# Minibinder changes against a Thalassobaculum PAS domain protein

The target is a PAS domain-containing protein from Thalassobaculum sp., possibly one domain of a larger chain.

Target sequence: MGLEISHPLLRELHAYWDGKRAGREMPARSDLDPVEIPALLKHLILLDVSHEPLRFRVRLYGTAVAELRGRDLTGRYLYEDGVTQIGQQTRPWNVATVEERRPHFRIGDYTDISDGRTGTYNRLGLPLSSGGEAVDMLMIGLIREWGDA

The site combines an exposed strand with neighbouring loops and a short stretch of helix. The binder has 81 residues.

Starting binder: MIEIEVVLKFLSKYLSKEAIEDLKKEIEENGIDPDNKKLSKEELEILVKILEKLSEKHPKLTVFLDEYSDNKYSITLEVER

Predicted complex (target, then binder):
């Protein structure tokens, strides 16, 4: 079964990641060159992954992601000191990507309850490993689009 | 201006009528009037806690509470297809 990615920009991101792994399970961060994907950069989250214990540190928020979240969490550890952000239910998604060592894609509906608008979110998680053993970074593409705006 | 009706209407597309009634009852049991169109900060925090508990039983549901600046909040509900 192939991974079905509905959003064309995230399909492009997945194809880029897949090409760079060149048959390995996953590419290293050093295999990726931001100049090659300028249209995608603003939609990215990069997480440093450390182990024992498993922790996720924000390396980079793209500008479009920072606008969606209202804050740039660069340098912060998710699920630990995020006093103004609740998204603990995303931890299993990141854990699955790390443990399964393969892309994960999620699509769904969302609403901001303050104004009642609805839309579609698309989220692609991609593992990276510099040493070929442990996942040491996640590259995440996140796009939310309003249905009626 | 945050309305509980927006929450219930959105979730009714994914949850049973019984689950929606149970959610409404839990909101009321926690002292929040479900017809109230203006929630305090404390009531918003309670609502998020209720929704987080609901998400434990419905793994496709995710709740985000974001604070953009002092006293400006956004609550986003996501439901995976």
């Amino acid at each position: 079964m192939g991974l079905e990615i509905s959003h064309p920009l995230l399909r492009e991101l997945h194809a880029y990641w897949d090409g760079k792994r060149a048959g390995r399970e996953m590419p290293a961060r050093s295999d990726l060159d931001p100049v090659e994907i300028p249209a995608l950069l603003k939609h990215l989250i990069l997480l440093d992954v450390s182990h024992e214990p498993l922790r996720f540190r924000v390396r980079l928020y793209g500008t479009a992601v920072a606008e969606l979240r209202g804050r740039d969490l660069t340098g912060r550890y998710l699920y630990e000191d995020g006093v103004t952000q609740i998204g603990q239910q995303t931890r299993p998604w990141n854990v699955a990507t790390v443990e399964e060592r393969r892309p994960h894609f999620r699509i769904g509906d969302y609403t901001d309850i303050s104004d009642g608008r609805t839309g579609t979110y698309n989220r692609l998680g991609l593992p990276l490993s510099s040493g070929g053993e442990a996942v040491d970074m996640l590259m995440i593409g996140l796009i939310r689009e309003w249905g009626d705006a | 201006m945050i309305e509980i009706e927006v929450v219930l209407k959105f979730l009714s597309k994914y949850l049973s009528k019984e689950a929606i009634e149970d959610l409404k009852k839990e909101i009321e049991e926690n002292g929040i009037d479900p017809d109230n169109k203006k929630l305090s900060k404390e009531e918003l925090e309670i609502l998020v806690k209720i929704l987080e508990k609901l998400s434990e039983k419905h793994p496709k549901l995710t709740v985000f509470l974001d604070e953009y600046s002092d006293n400006k909040y956004s609550i986003t509900l996501e439901v995976e297809r």

At the start, the binder's second strand pairs with the target backbone from I107 to I113, and its first helix lies over the same stretch. Its first strand reaches target R69 and G87 to T90.

Structures and binding effects all come from a prediction model, and none is measured. Each mutant is compared with the reference, the best design so far. Changed residues belong to the binder, and the partners they touch belong to the target.

## 1. T62→N

T62, on the first strand, rests against target Q89 and W93. The predicted effect is favorable for binding, and the mutant becomes the reference. N62 hydrogen-bonds to the backbone of target Q88, Q89 and T90. Its amide probably suits the exposed backbone of this helix better than the shorter threonine does.

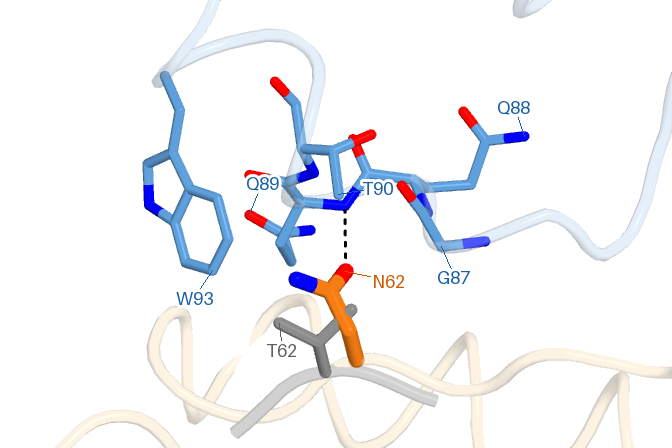
T62→N beside target G87 to T90 and W93, with the old side chain gray, the new one orange and target residues blue. These views use one predicted model apiece and draw its polar contacts as dashes; some don't hold up in repeat predictions, and the text doesn't count them.

## 2. F10→H/E52→R/P59→N/E78→L

F10 lies on target D109 to T111 and T118. E52 meets Q85, P59 grazes Q89, and E78 forms salt bridges with R123 and R144. The modelled grip is greatly loosened. H10 keeps only T111, L78 packs along the strand without the salt bridges, and R52 and N59 contribute little contact. Either loss could matter.

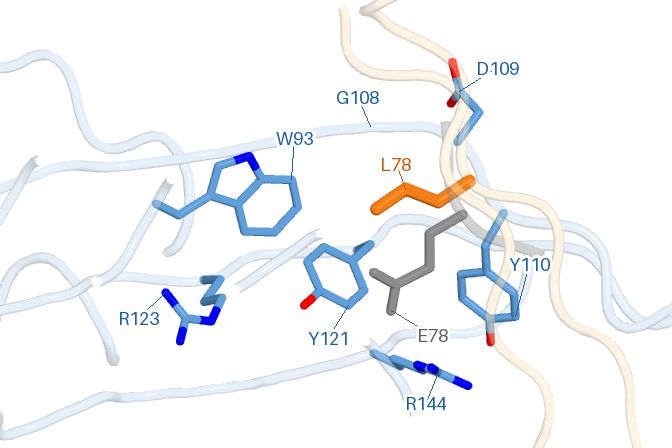
E78→L among target Y110, Y121, R123 and R144.

## 3. F10→M

F10, on the first helix, covers target D109 to T111 and T118. This mutant is predicted to bind far more weakly than the reference. M10 reaches only T111, which suggests that a flexible chain cannot replace the broad ring.

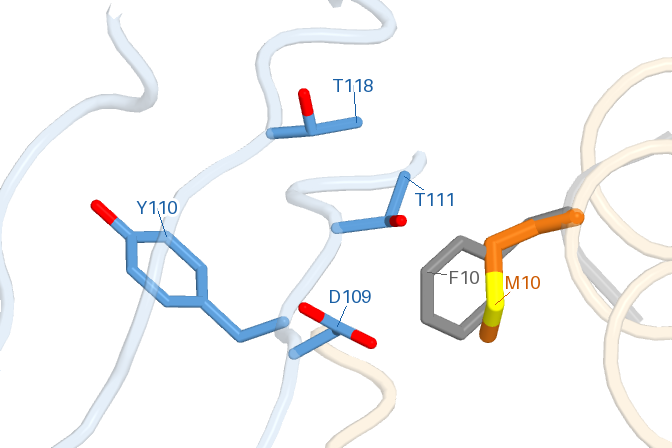
F10→M over target D109, Y110, T111 and T118.

## 4. F64→S

F64, on the first strand, packs against target R69, I86 and G87. The computed effect is highly unfavorable, and the model cannot place the binder reliably. Serine probably leaves empty the space that the ring fills between these loops.

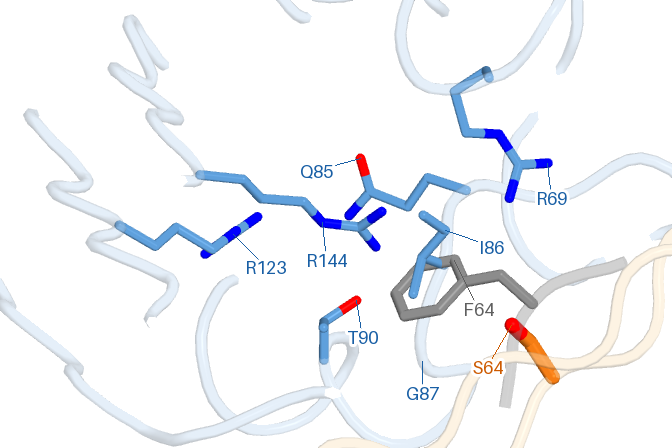
F64→S near target R69, I86 and G87.

## 5. F10→L/L65→I

F10 spans the target strand, while L65 packs on Q85 and pairs with its backbone. The predicted hold slackens sharply. L10 retains only T111, and I65 loses the backbone bond. Position 10 echoes the methionine result, so hydrophobicity alone seems insufficient, though I65 may share the blame.

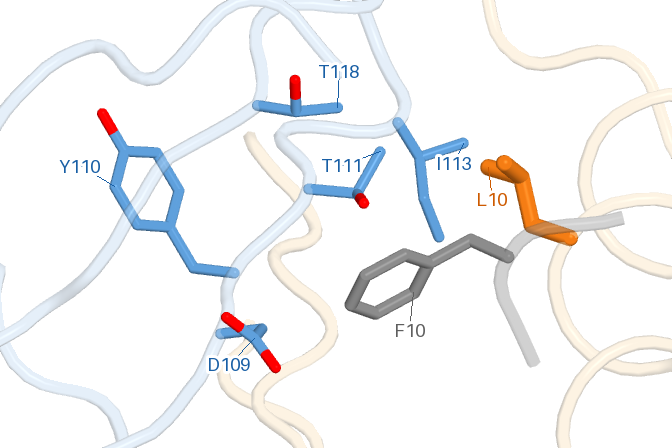
F10→L beside target D109 to T111 and T118.

## 6. V6→N/D66→Y

V6 touches target I113 and G116, and D66 touches R69. Predicted binding is stronger, and both changes enter the reference. N6 keeps its packing and adds a hydrogen bond to the I113 backbone. Y66 lies on R69 and G70 and hydrogen-bonds to D112. Both combine packing with a polar bond, so either could explain the gain.

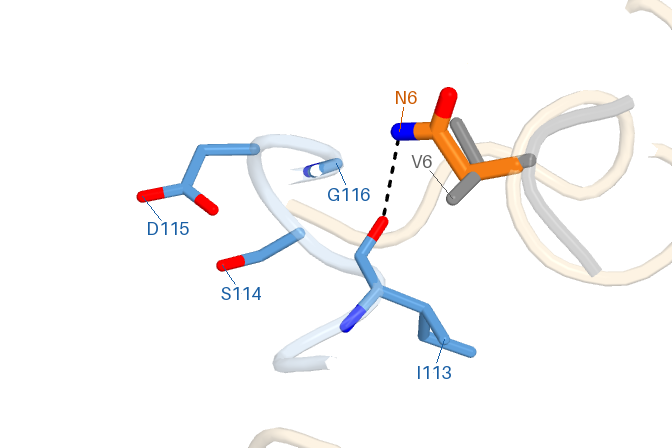
V6→N beside target I113 to G116.

## 7. E52→Q/F64→Y

E52 brushes target T84, Q85 and Q88, while F64 sits on R69, I86 and G87. The modelled effect is unfavorable. Y64 keeps the same partners, and Q52 has no lasting contact. Binder V63 loses its backbone bond to target G87, hinting at a shift, but the contacts do not show which change is responsible.

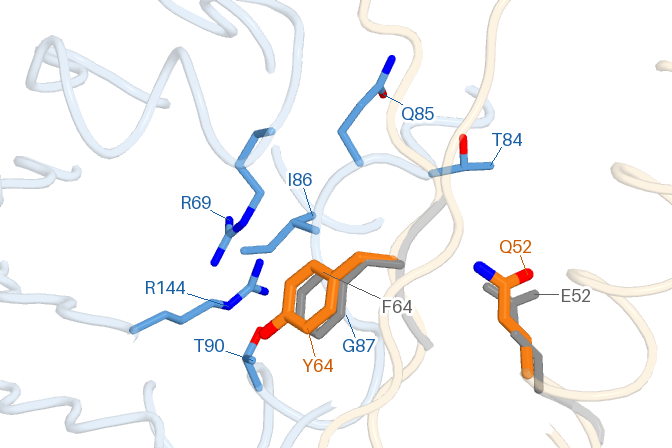
F64→Y/E52→Q with target R69 and T84 to G87.

## 8. V48→Y/L65→Q

V48, on the third helix, and L65 both contact target Q85, L65 also through its backbone. The predicted grip tightens, and this mutant becomes the reference. Y48 packs on T84, while Q65 gives up the backbone bond. Binder S55 gains a hydrogen bond to target Q89, and binder T76 one to D112. The tyrosine's reach may help, but the changes are not separated.

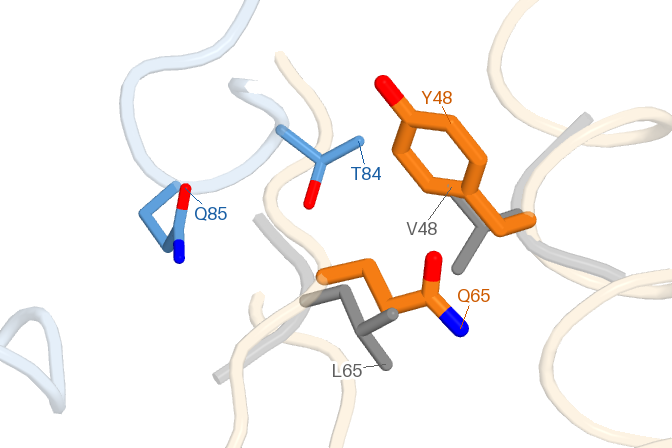
L65→Q/V48→Y beside target T84 and Q85.

## 9. V63→I/I75→P

V63 skims target G87, and I75 packs on I113 and pairs with its backbone. The mutant is expected to bind much more weakly. I63 makes only glancing contacts. P75 keeps both interactions, but binder E3 and N6 lose I113. Proline may distort the strand and displace the neighbouring helix.

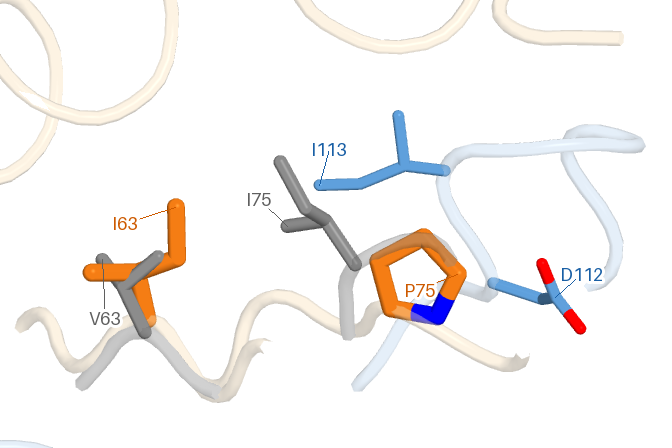
I75→P/V63→I with target D112 and I113.

## 10. F64→V/I75→K/V79→K/R81→Y

F64 contacts target R69 and Q85 to G87. I75, V79 and R81 pair with the backbone of I113, D109 and I107, respectively, and R81 also forms a salt bridge with D109. The predicted effect is severely unfavorable, with no dependable pose. Losing the ring, the salt bridge or the hydrophobic strand residues could each contribute.

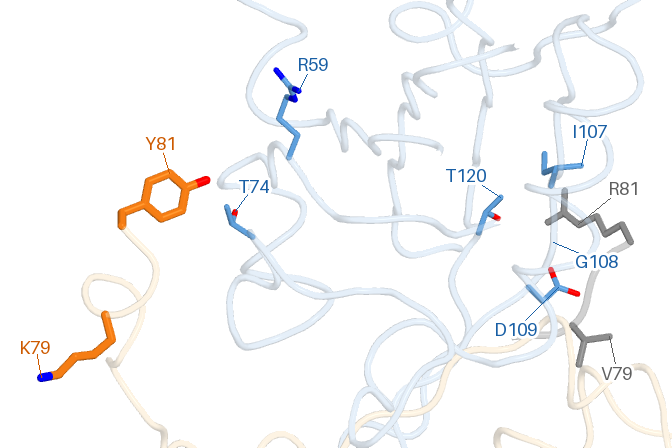
R81→Y/V79→K laid onto the earlier design's pose, near target I107 to D109 and T120.

## 11. Y66→F/E78→K

Y66 packs on target R69 and hydrogen-bonds to D112. E78 rests on Y121 and forms a salt bridge with R144. The computed grip is much looser. F66 lacks the hydroxyl for D112, and K78 puts positive charge near R69. Repulsion and the lost polar bonds are plausible causes.

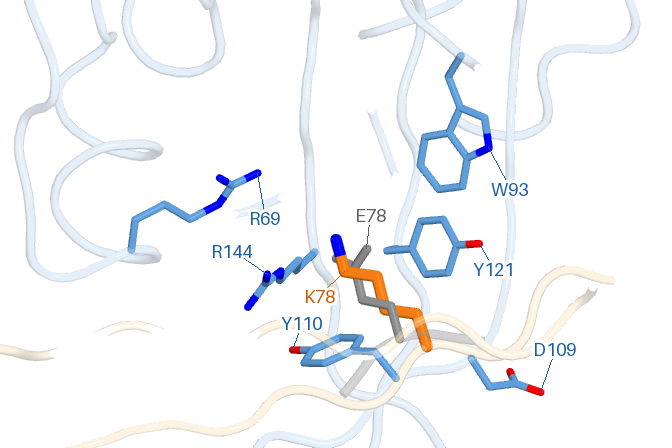
E78→K among target R69, Y110, Y121 and R144.

## 12. M1→D/D70→W/I75→K/E78→W

M1 and D70 have little or no target contact, whereas I75 holds target I113 and E78 pairs with R144. Predicted binding is far weaker, and the binder's placement is uncertain. The changes at 75 and 78 are the likelier causes because they alter established contacts.

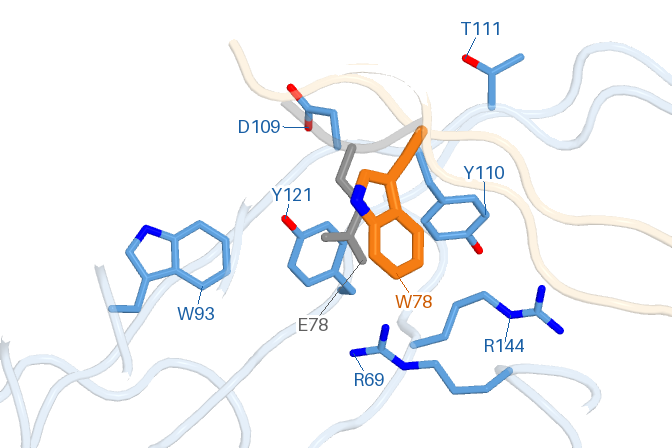
E78→W near target Y110, Y121 and R144.

## 13. F10→W/F64→L

F10 covers target D109 to T111, and F64 meets R69 and Q85 to G87. The modelled effect is unfavorable. W10 keeps its partners and adds T118. L64 instead packs on W93 and Y121 and bonds to the G87 backbone, while binder E3 and N6 lose I113. The binder appears to shift, although a large ring at 10 preserves local coverage.

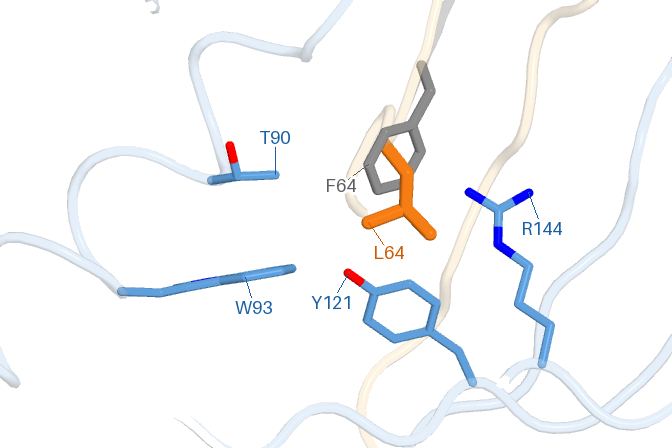
F64→L near target T90, W93 and Y121, with the old binder laid onto the new pose.

## 14. E3→K/E78→F

E3 touches target I113, and E78 contacts Y121 and R144. The predicted hold loosens. K3 scarcely reaches I113, while F78 spreads over W93, I107, G108, Y110 and Y121. The extra packing may not repay the lost salt bridge, though K3 confounds the comparison.

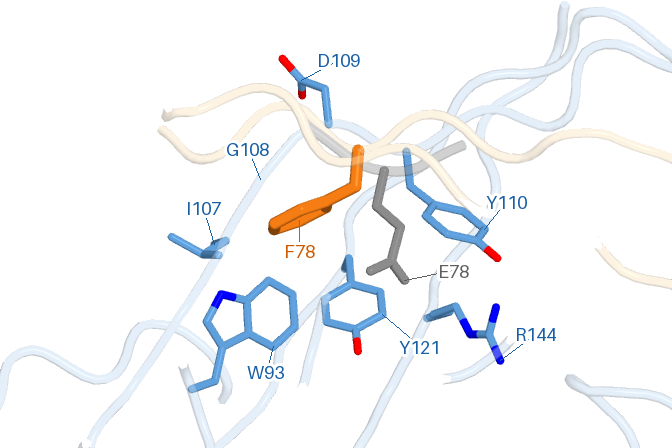
E78→F among target W93, Y110, Y121 and R144.

## 15. E67→Y/I75→R

E67 lightly touches target G70 and R71, and I75 lies against I113. The mutant is predicted to bind far more weakly and has no convincing pose. A long, charged side chain probably suits I113 poorly, consistent with the lysine mutants, but removing an acid near R71 may also matter.

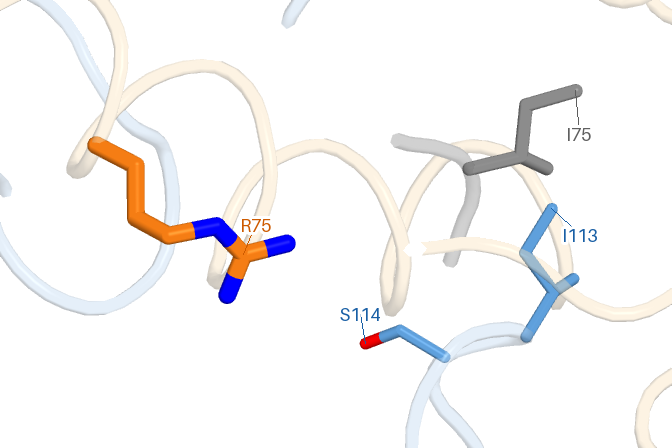
I75→R laid onto the earlier design's pose, beside target I113 and S114.

## 16. E78→Q/E80→K

E78 and E80 form salt bridges with target R144 and R106, respectively. The computed effect is strongly unfavorable. Q78 packs on Y110 and Y121 without its bridge, and K80 faces the like charge of R106. These arginines appear to favor acidic partners.

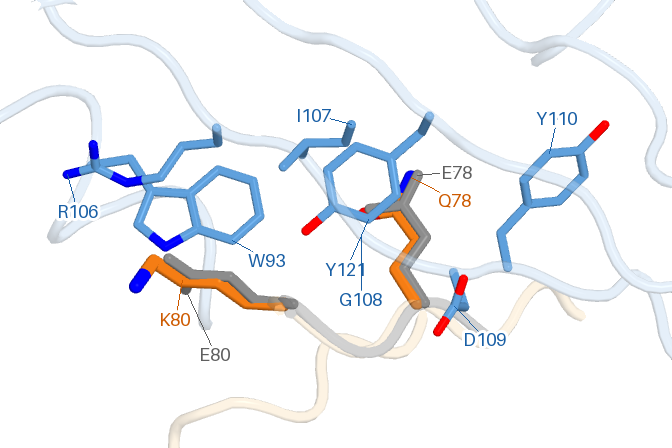
E78→Q/E80→K with target R106, Y110 and Y121.

## 17. F64→Y/Q65→L/S74→I/T76→I

F64 packs on target R69 and Q85 to G87, and Q65 grazes T84 and Q85. S74 and T76 hydrogen-bond to D112, with T76 also touching Y110. The modelled grip tightens, and all these changes pass into the reference.

Y64 stays on Q85 to G87, and the restored L65 pairs with the T84 backbone. I74 packs on target L68, and I76 on Y110, D112 and R144. Binder Y66 trades its hydrogen bond to D112 for one to R144. Added hydrophobic packing may outweigh the lost bonds. Y64 also appears in mutant 7, so its value may depend on its neighbours.

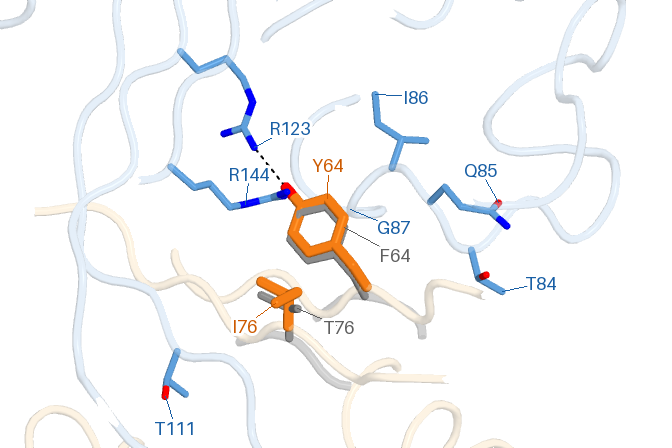
F64→Y/T76→I with target T84 to G87, T111 and R144.

## 18. E78→R/V79→L

E78 pairs with target R144, and V79 bonds to the D109 backbone. Expected binding is much weaker, with no reliable pose. Charge reversal beside R144 is a likely cause, although leucine also favors strands less than valine does.

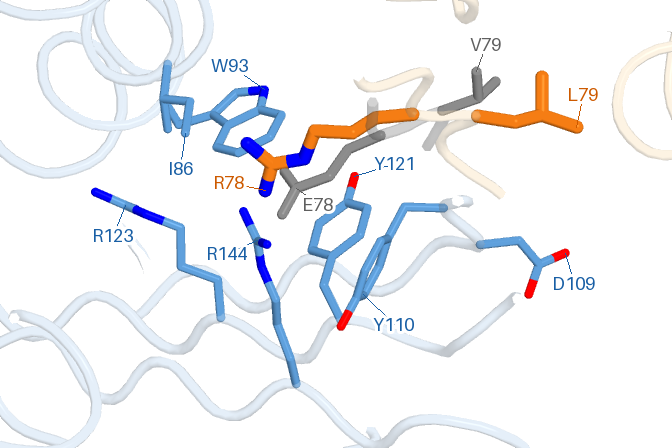
E78→R/V79→L near target D109, Y121, R123 and R144.

## The best design and what the target favors

Mutant 17 is best overall, with a confidently modelled interface and far better predicted binding than the start. It carries V6→N/V48→Y/T62→N/F64→Y/D66→Y/S74→I/T76→I.

Final binder: MIEIENVLKFLSKYLSKEAIEDLKKEIEENGIDPDNKKLSKEELEILYKILEKLSEKHPKLNVYLYEYSDNKYIIILEVER

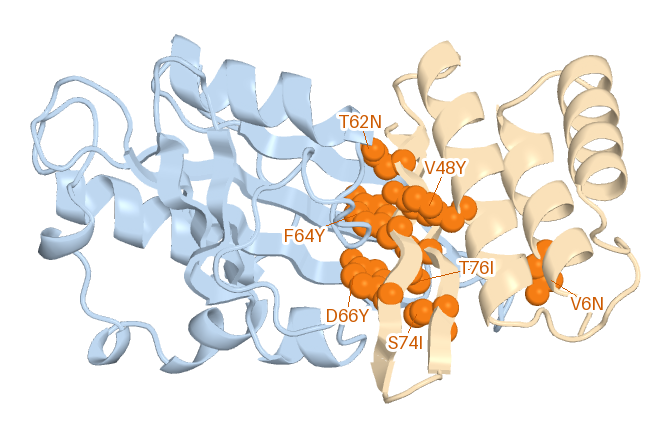
The final complex, with the target pale blue, the binder pale orange and side chains that differ from the start as orange spheres.

The predictions favor keeping binder I75, L77, V79 and R81 paired along target I113 to I107, with complementary charges: E78 for R144, E80 for R106 and R81 for D109. They favor large aromatic rings at binder 10, over target D109 to T111, and at 64, against Q85 to G87. Asparagine at 62 suits the backbone around target Q88 and Q89 and is the only improvement isolated by a single change.

With less individual support, they favor N6 at target I113, Y48 and L65 at T84, Y66 at R144, and isoleucines at 74 and 76 against L68 and Y110.

They disfavor small or aliphatic replacements for the rings at 10 and 64, proline or positive charge at 75, and loss of the acids at 78 and 80. The evidence for those last three positions comes entirely from combined changes.